Scientist: The target is a 4-vinyl reductase 4VR domain-containing protein from a Candidatus Bathyarchaeota archaeon: MSRWLGKRLAKAFTPIILHNFRTMGSLSRAFYEKYGNEALPIISRVMGEAGVEGAKMARSRLKGEGMRAVGELFKMYEMFDLPVEIMELTDDLIHFRHAPPCPFGLEGSSKELCEAVEAREEKMISTILGEEVDVKVIKCVAAGDEYCEVLCAKRQRKTS

The starting design is an 82-residue minibinder: LFYFAYFFFSFFLNVLNAFIKEIEKKKKADDDGDEKDDELLEWAKRLKKEMKSSNFSTFLKEVEKLEDDEDDDDDDDDDDDD

Backbone model:
């Protein structure tokens, strides 16, 4: 049955995907350790650009609009042992958690590095929506929290 | 399934390419730090080479062999290449 084959393939890819996430985190951490705080905007840009390109590839395969399409992408993560717990999902907002261990292996590093790496999800989400978003890292295992928790909401365009 | 695995693969390659580019820029700006920059650059290049040549391509070929063995399954008959 093709469903059985799909599960077998996901299990085969999972160790590679997890290894490469950890490798990208290790490279980001080494770059930050080498170059200090000036590395953070560069890491953010690198991760964000990759997020844009990934979203462009995925967009035609995602059903739904708005944050529902983002939710569909996150359900795909679960097939590769990267579970994302969606706490709240509306047309304008997605609130989610990642259980430990950090996919990027950033435990014991810093919240600033975690926020720089999170630009990947920020730009991926904004590209799927076609709109700017604001991302708030509520909890981060890189800063010593028990899990990662992120709130992402459509940016309100206001006159200040 | 294959499309989403390819999604992660594309992400990893894009990150590696961008970091190699940024390290090369730093290397050219930092004349006296070039040996540590060389180590980081070589590490990033090795990671890219391993990703492109390696187990990921082999897994895709293994998947194609499994689908050939199943032939007439009604759900995923369209997966010869992607």
């Amino acid at each position: 049955m093709s469903r059985w084959l799909g599960k077998r393939l996901a299990k085969a890819f999972t160790p590679i995907i997890l290894h490469n996430f950890r490798t990208m985190g290790s490279l980001s951490r080494a770059f930050y350790e080498k170059y200090g705080n000036e590395a953070l905007p560069i890491i953010s840009r690198v991760m964000g650009e990759a997020g844009v390109e990934g979203a462009k590839m995925a967009r035609s395969r995602l059903k739904g609009e708005g944050m529902r399409a983002v939710g569909e992408l996150f359900k795909m993560y679960e097939m590769f042992d990267l579970p994302v717990e969606i706490m709240e999902l509306t047309d304008d907002l997605i609130h989610f958690r990642h259980a430990p261990p950090c996919p990027f292996g950033l435990e014991g590093s810093s919240k600033e590095l975690c926020e720089a790496v999170e630009a990947r999800e920020e730009k991926m989400i904004s590209t799927i929506l076609g709109e700017e978003v604001d991302v708030k890292v509520i909890k981060c295992v890189a800063a010593g929290d028990e899990y990662c928790e992120v709130l992402c909401a459509k940016r309100q365009r206001k006159t200040s | 399934l294959f499309y989403f695995a390819y999604f992660f693969f594309s992400f990893f390659l894009n990150v590696l390419n961008a970091f190699i580019k940024e390290i090369e820029k730093k290397k050219k700006a930092d004349d006296d730090g070039d040996e540590k920059d060389d180590e980081l650059l070589e590490w990033a290049k090795r990671l890219k080479k391993e990703m492109k040549s390696s187990n990921f391509s082999t897994f895709l070929k293994e998947v194609e062999k499994l689908e050939d063995d199943e032939d007439d399954d009604d759900d995923d008959d369209d997966d010869d290449d992607d």

What is the site like?

Colleague: It is helical and largely hydrophobic. The binder's first helix lies along target F21, M24, M47 and F80, while its second covers F13, T23 and L27. Target K34, E38 and R45 offer charges. Every structure here, and every gain, loss or tie, is a computational estimate rather than a measurement.

Scientist: The first design changes binder W to Y at position 43 and D to T at position 73. W43 rests against target S26 and L27; D73 grazes M1.

Colleague: Predicted affinity is about level, so the start remains the running best. Y43 keeps L27 and hydrogen-bonds to S26, perhaps offsetting its smaller ring. T73 makes no lasting contact.

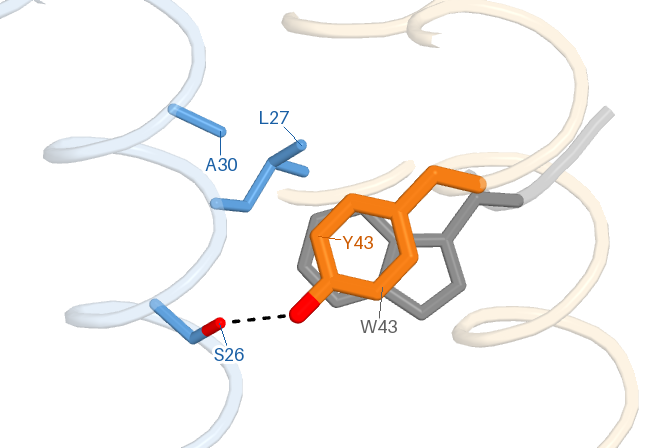
W to Y at position 43 near target S26, L27 and A30, with the old side chain gray, the new orange and target residues blue. Each close-up shows one of several predicted models, with close polar atoms joined by dashes; the text counts only contacts that most of the models share.

Scientist: What about F to L at position 8 with F to Q at position 9? F8 meets target I17, F21, M76, Y77 and F80; F9 has no regular partner.

Colleague: This outperforms the start in silico and becomes the running best. L8 keeps I17 and F21, while binder F4 gains target L73 and Y77. Leucine may leave its neighbor room, though the two changes aren't separated.

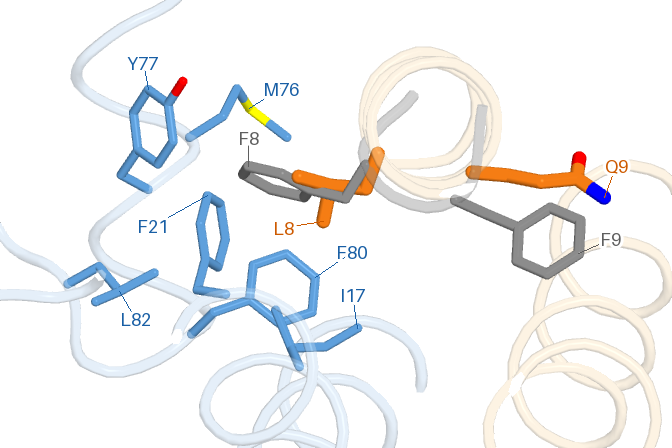
F to L at position 8 and F to Q at position 9, with target I17, F21, M76, Y77 and F80.

Scientist: Next, F to N at position 11 and K to L at position 26. F11 contacts target F21, M47, A50, F104 and R120; K26 lies against Y35 and salt-bridges E38.

Colleague: Predicted affinity is far lower, and both are dropped. The binder has no reliable placement. Lost packing or the lost salt bridge could contribute, but neither is isolated.

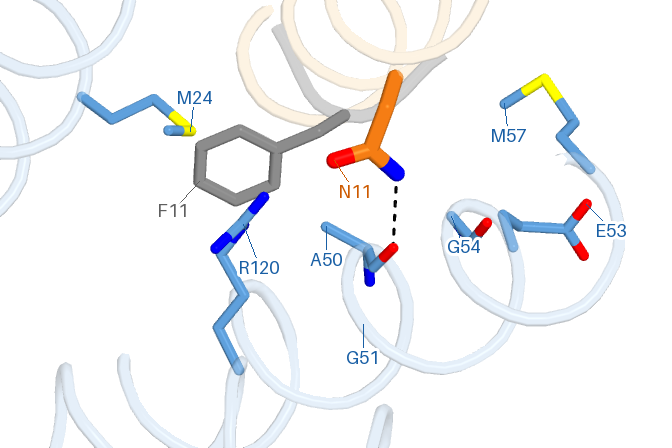
F to N at position 11, near target M24, A50 and R120.

Scientist: And L to M at position 1, where leucine touches target G6, M79 and F80?

Colleague: Predicted affinity is higher, making this the running best. Binder M1 keeps G6 and M79 but loses F80, so the contacts don't explain the gain.

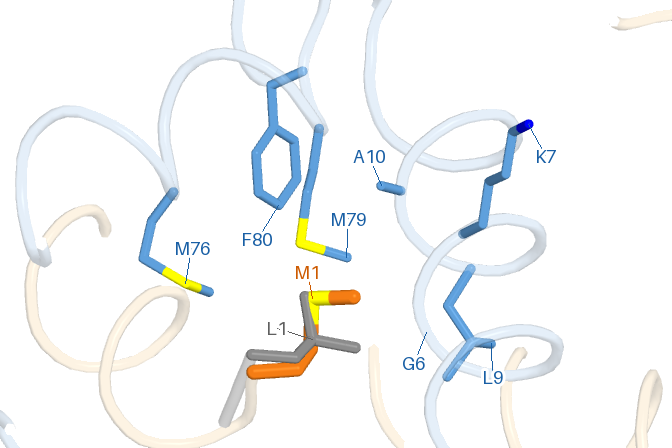
L to M at position 1, near target G6, M79 and F80.

Scientist: Take F to G at position 7 with D to Q at position 74. F7 reaches target G54 and M124; D74 holds nothing.

Colleague: The design underperforms in silico and is set aside. G7 only brushes target M57, and Q74 stays free. Glycine probably costs both side-chain packing and helix stability, though it isn't tested alone.

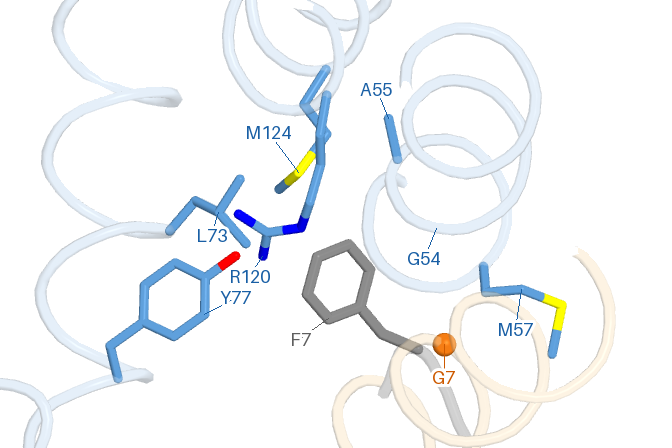
F to G at position 7, near target G54, M57 and M124.

Scientist: How about V to T at position 15? Valine sits against target M24, V46 and M47.

Colleague: It ties in silico, so valine stays. T15 loses V46 but keeps both methionines, plausibly because its branched shape resembles valine's.

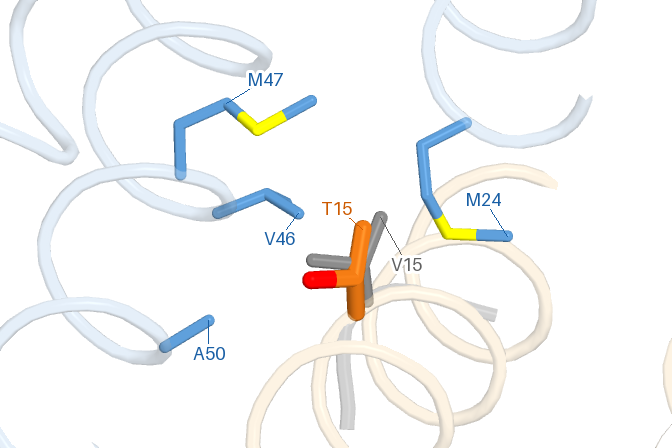
V to T at position 15, among target M24, V46 and M47.

Scientist: Now F to V at position 4 and F to H at position 12. F4 meets target L73, M76, Y77 and F80; F12 meets N20, F21 and M24.

Colleague: This underperforms by a wide margin in silico and is discarded. No dependable arrangement emerges. Shrinking one hydrophobic side chain and making another polar may undermine the packing, but their shares are unknown.

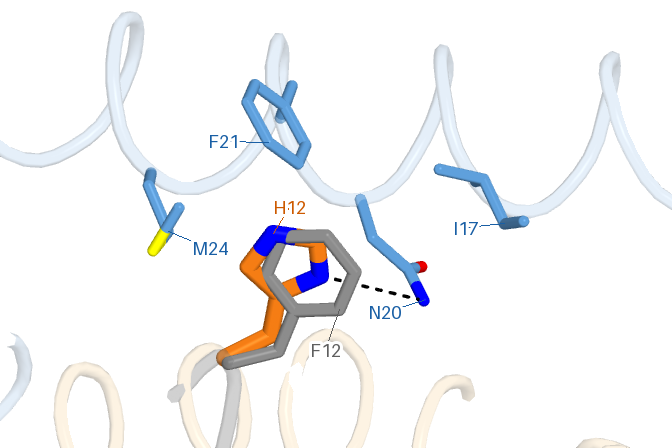
F to H at position 12, near target N20, F21 and M24.

Scientist: What of A to I at position 5, where alanine has no consistent contact?

Colleague: It outperforms the running best in silico and replaces it. I5 reaches target L9, F13 and F80, probably filling hydrophobic space that alanine cannot.

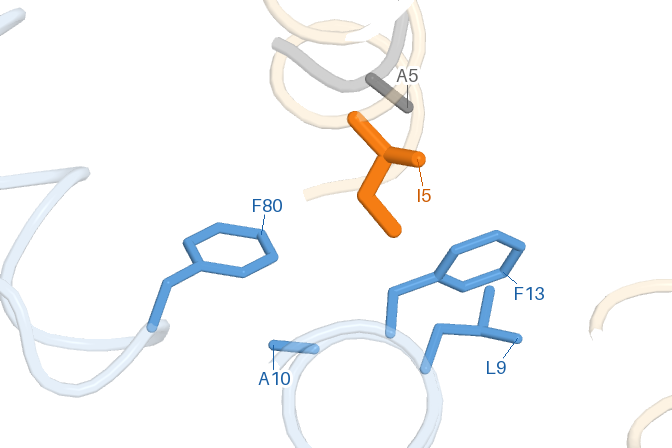
A to I at position 5, near target L9, F13 and F80.

Scientist: Then F to R at position 7 with F to N at position 11. Here F7 touches target G54, A58, L73 and M124, and F11 touches M47, A50 and R120.

Colleague: Predicted affinity is higher, and both join the running best. R7 lies against target M57, perhaps using the long hydrocarbon stem glycine lacks. N11 hydrogen-bonds to the backbone of A50. Neither earns sole credit, but N11 is tolerated here, so its earlier setback may reflect leucine at 26 or the different background.

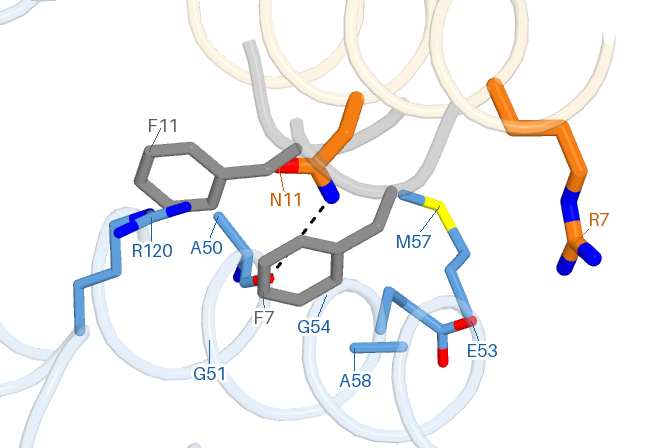
F to R at position 7 and F to N at position 11, near target A50, G54 and M57.

Scientist: Consider Q to L at position 9 and E to D at position 50. Q9 hydrogen-bonds to target N20; E50 has no stable partner.

Colleague: The pair outperforms in silico and is carried forward. L9 settles against target I17, while D50 stays unengaged. Hydrophobic packing may be worth more than that hydrogen bond, though the changes come together.

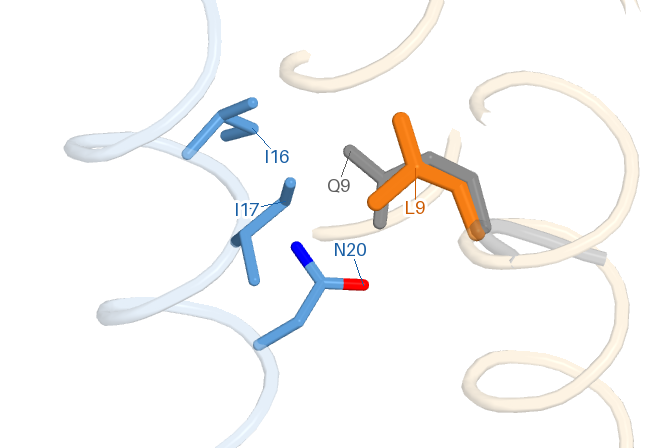
Q to L at position 9, near target I16, I17 and N20.

Scientist: And D to A at position 80, a loop residue with no lasting target contact?

Colleague: Predicted affinity hardly moves, and the running best stands. A80 is equally detached, which probably explains the tie.

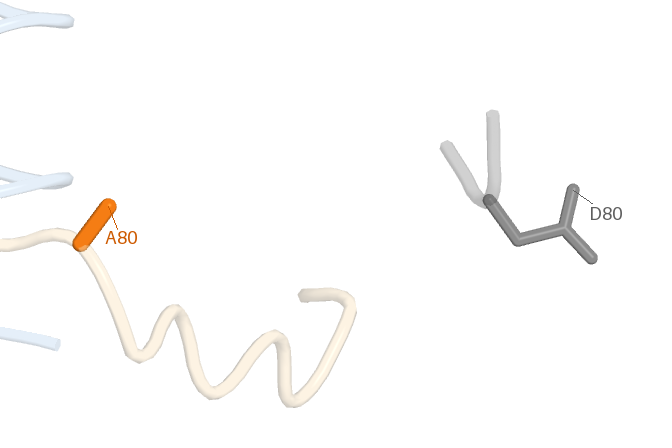
D to A at position 80, with the old binder overlaid on the new pose and no target residue close enough to draw.

Scientist: What about D to N at position 30, also in a loop and without a regular partner?

Colleague: The designs perform alike in silico, so D30 stays. N30 skims target Y35, apparently too lightly to matter.

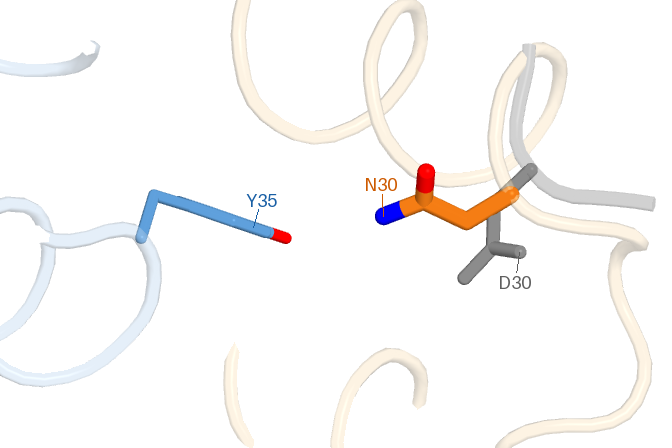
D to N at position 30, beside target Y35.

Scientist: Next is F to R at position 19. The ring contacts target L27, S28, F31, I43, V46 and M47.

Colleague: Predicted affinity is much lower, so F19 stays. The complex can't be modelled with confidence. Arginine probably forces a charge into a hydrophobic pocket that suits a ring.

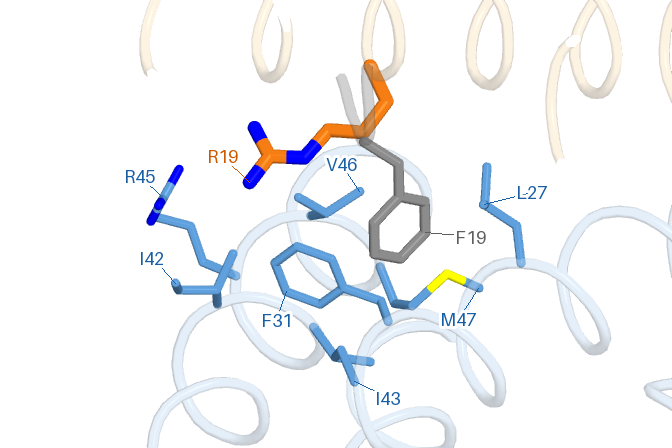
F to R at position 19, overlaid on the earlier design's pose, near target L27, F31, I43, V46 and M47.

Scientist: How about S to G at position 54 with E to Y at position 62? S54 grazes target I16; E62 lies against A12 and F13.

Colleague: It is a draw in silico, and neither is kept. G54 still grazes I16. Y62 adds target L9, but binder L9 loses I17, so the effects may cancel.

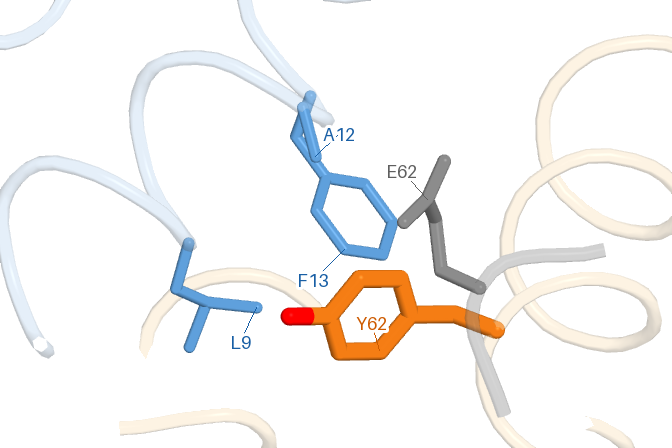
E to Y at position 62, near target L9, A12 and F13.

Scientist: And F to V at position 2, where the ring touches target L9 and F13?

Colleague: Predicted affinity is similar, leaving the running best in place. V2 keeps only L9, suggesting this ring's contact with F13 is dispensable.

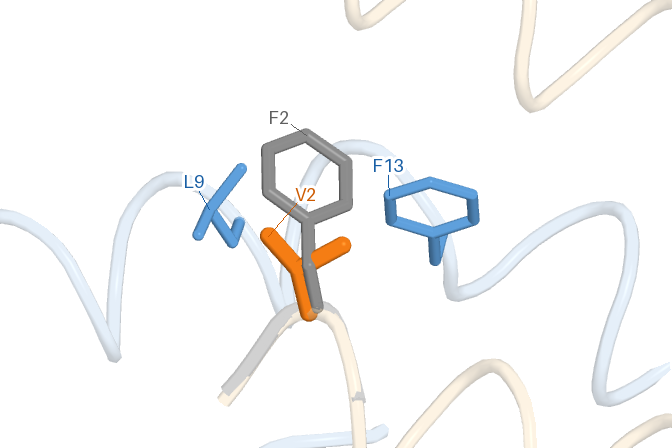
F to V at position 2, near target L9 and F13.

Scientist: Take L to I at position 8. Leucine now meets target I17 and M57.

Colleague: The design matches the running best in silico, and L8 remains. I8 merely brushes M57, while binder N11 gains packing against A50, possibly compensating.

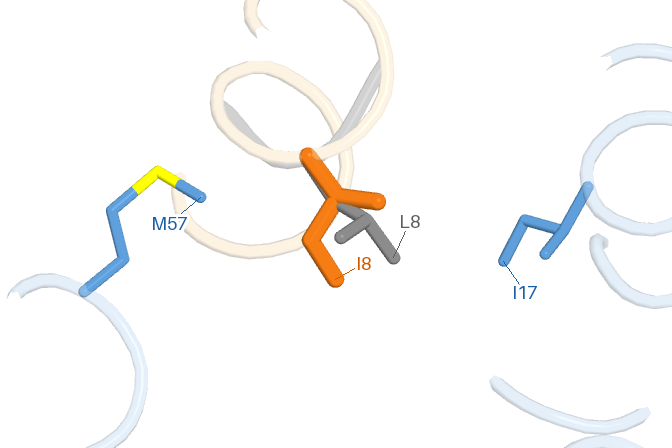
L to I at position 8, near target I17 and M57.

Scientist: What of N to V at position 11 and T to W at position 58? N11 hydrogen-bonds to target A50's backbone; T58 touches F13 and I16.

Colleague: Predicted affinity is essentially unchanged, so neither is adopted. V11 rests against A50 and E53. W58 keeps the old contacts, adds P15 and hydrogen-bonds to A12's backbone. Those gains may offset the lost N11 bond.

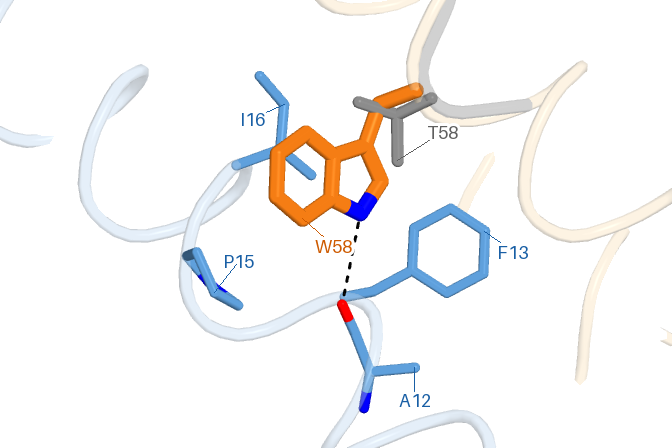
T to W at position 58, near target A12, F13, P15 and I16.

Scientist: And D to N at position 37, where aspartate salt-bridges target K34?

Colleague: They come out even in silico, and D37 stays. N37 touches and hydrogen-bonds to target Y35, seemingly a fair exchange.

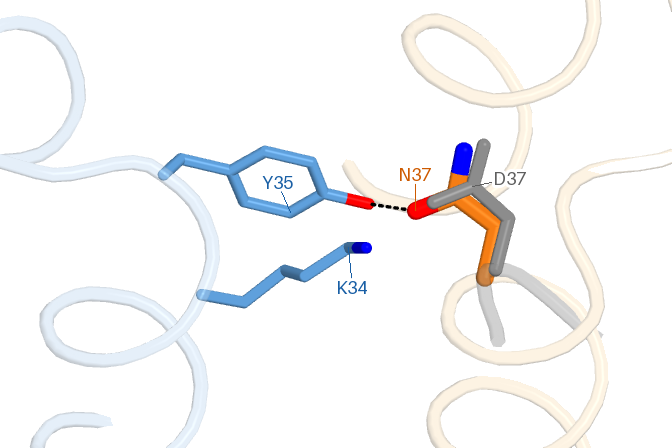
D to N at position 37, near target K34 and Y35.

Scientist: Which design is best overall?

Colleague: The one carrying M1, I5, R7, L8, L9, N11 and D50. Its predicted affinity is far higher than the start's, and its interface is confidently modelled: MFYFIYRLLSNFLNVLNAFIKEIEKKKKADDDGDEKDDELLEWAKRLKKDMKSSNFSTFLKEVEKLEDDEDDDDDDDDDDDD

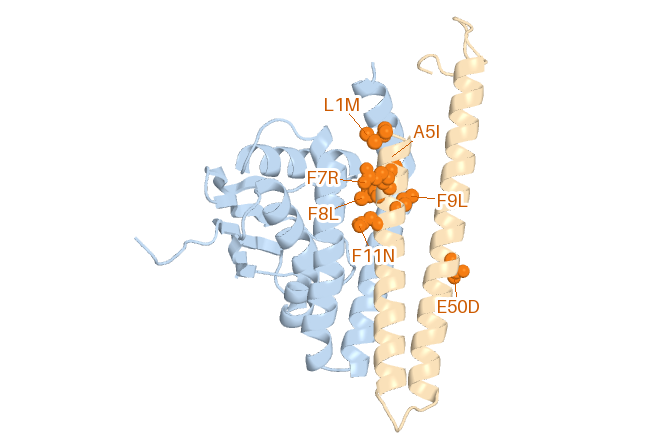
The final complex, with the target pale blue, the binder pale orange and side chains differing from the start as orange spheres.

Scientist: So what does this target want from a binder?

Colleague: The predictions favor a first helix with well-fitted hydrophobic side chains. Keep binder F19 in the pocket around target L27, F31 and M47. F4 and F12 are worth retaining, although tested only together. Position 5 favors isoleucine over alanine against target L9 and F13, and position 1 favors methionine over leucine.

Aromatics aren't needed throughout. The best design has leucines at 8 and 9 beside target I17, R7 along M57, and N11 bonding to A50's backbone. It also keeps binder K26 paired with target E38 and, untested, binder E22 with R45.

Avoid arginine at 19, and be wary of glycine at 7, leucine at 26, or valine at 4 with histidine at 12. The loop changes tried at 30 and 80 offer little predicted benefit.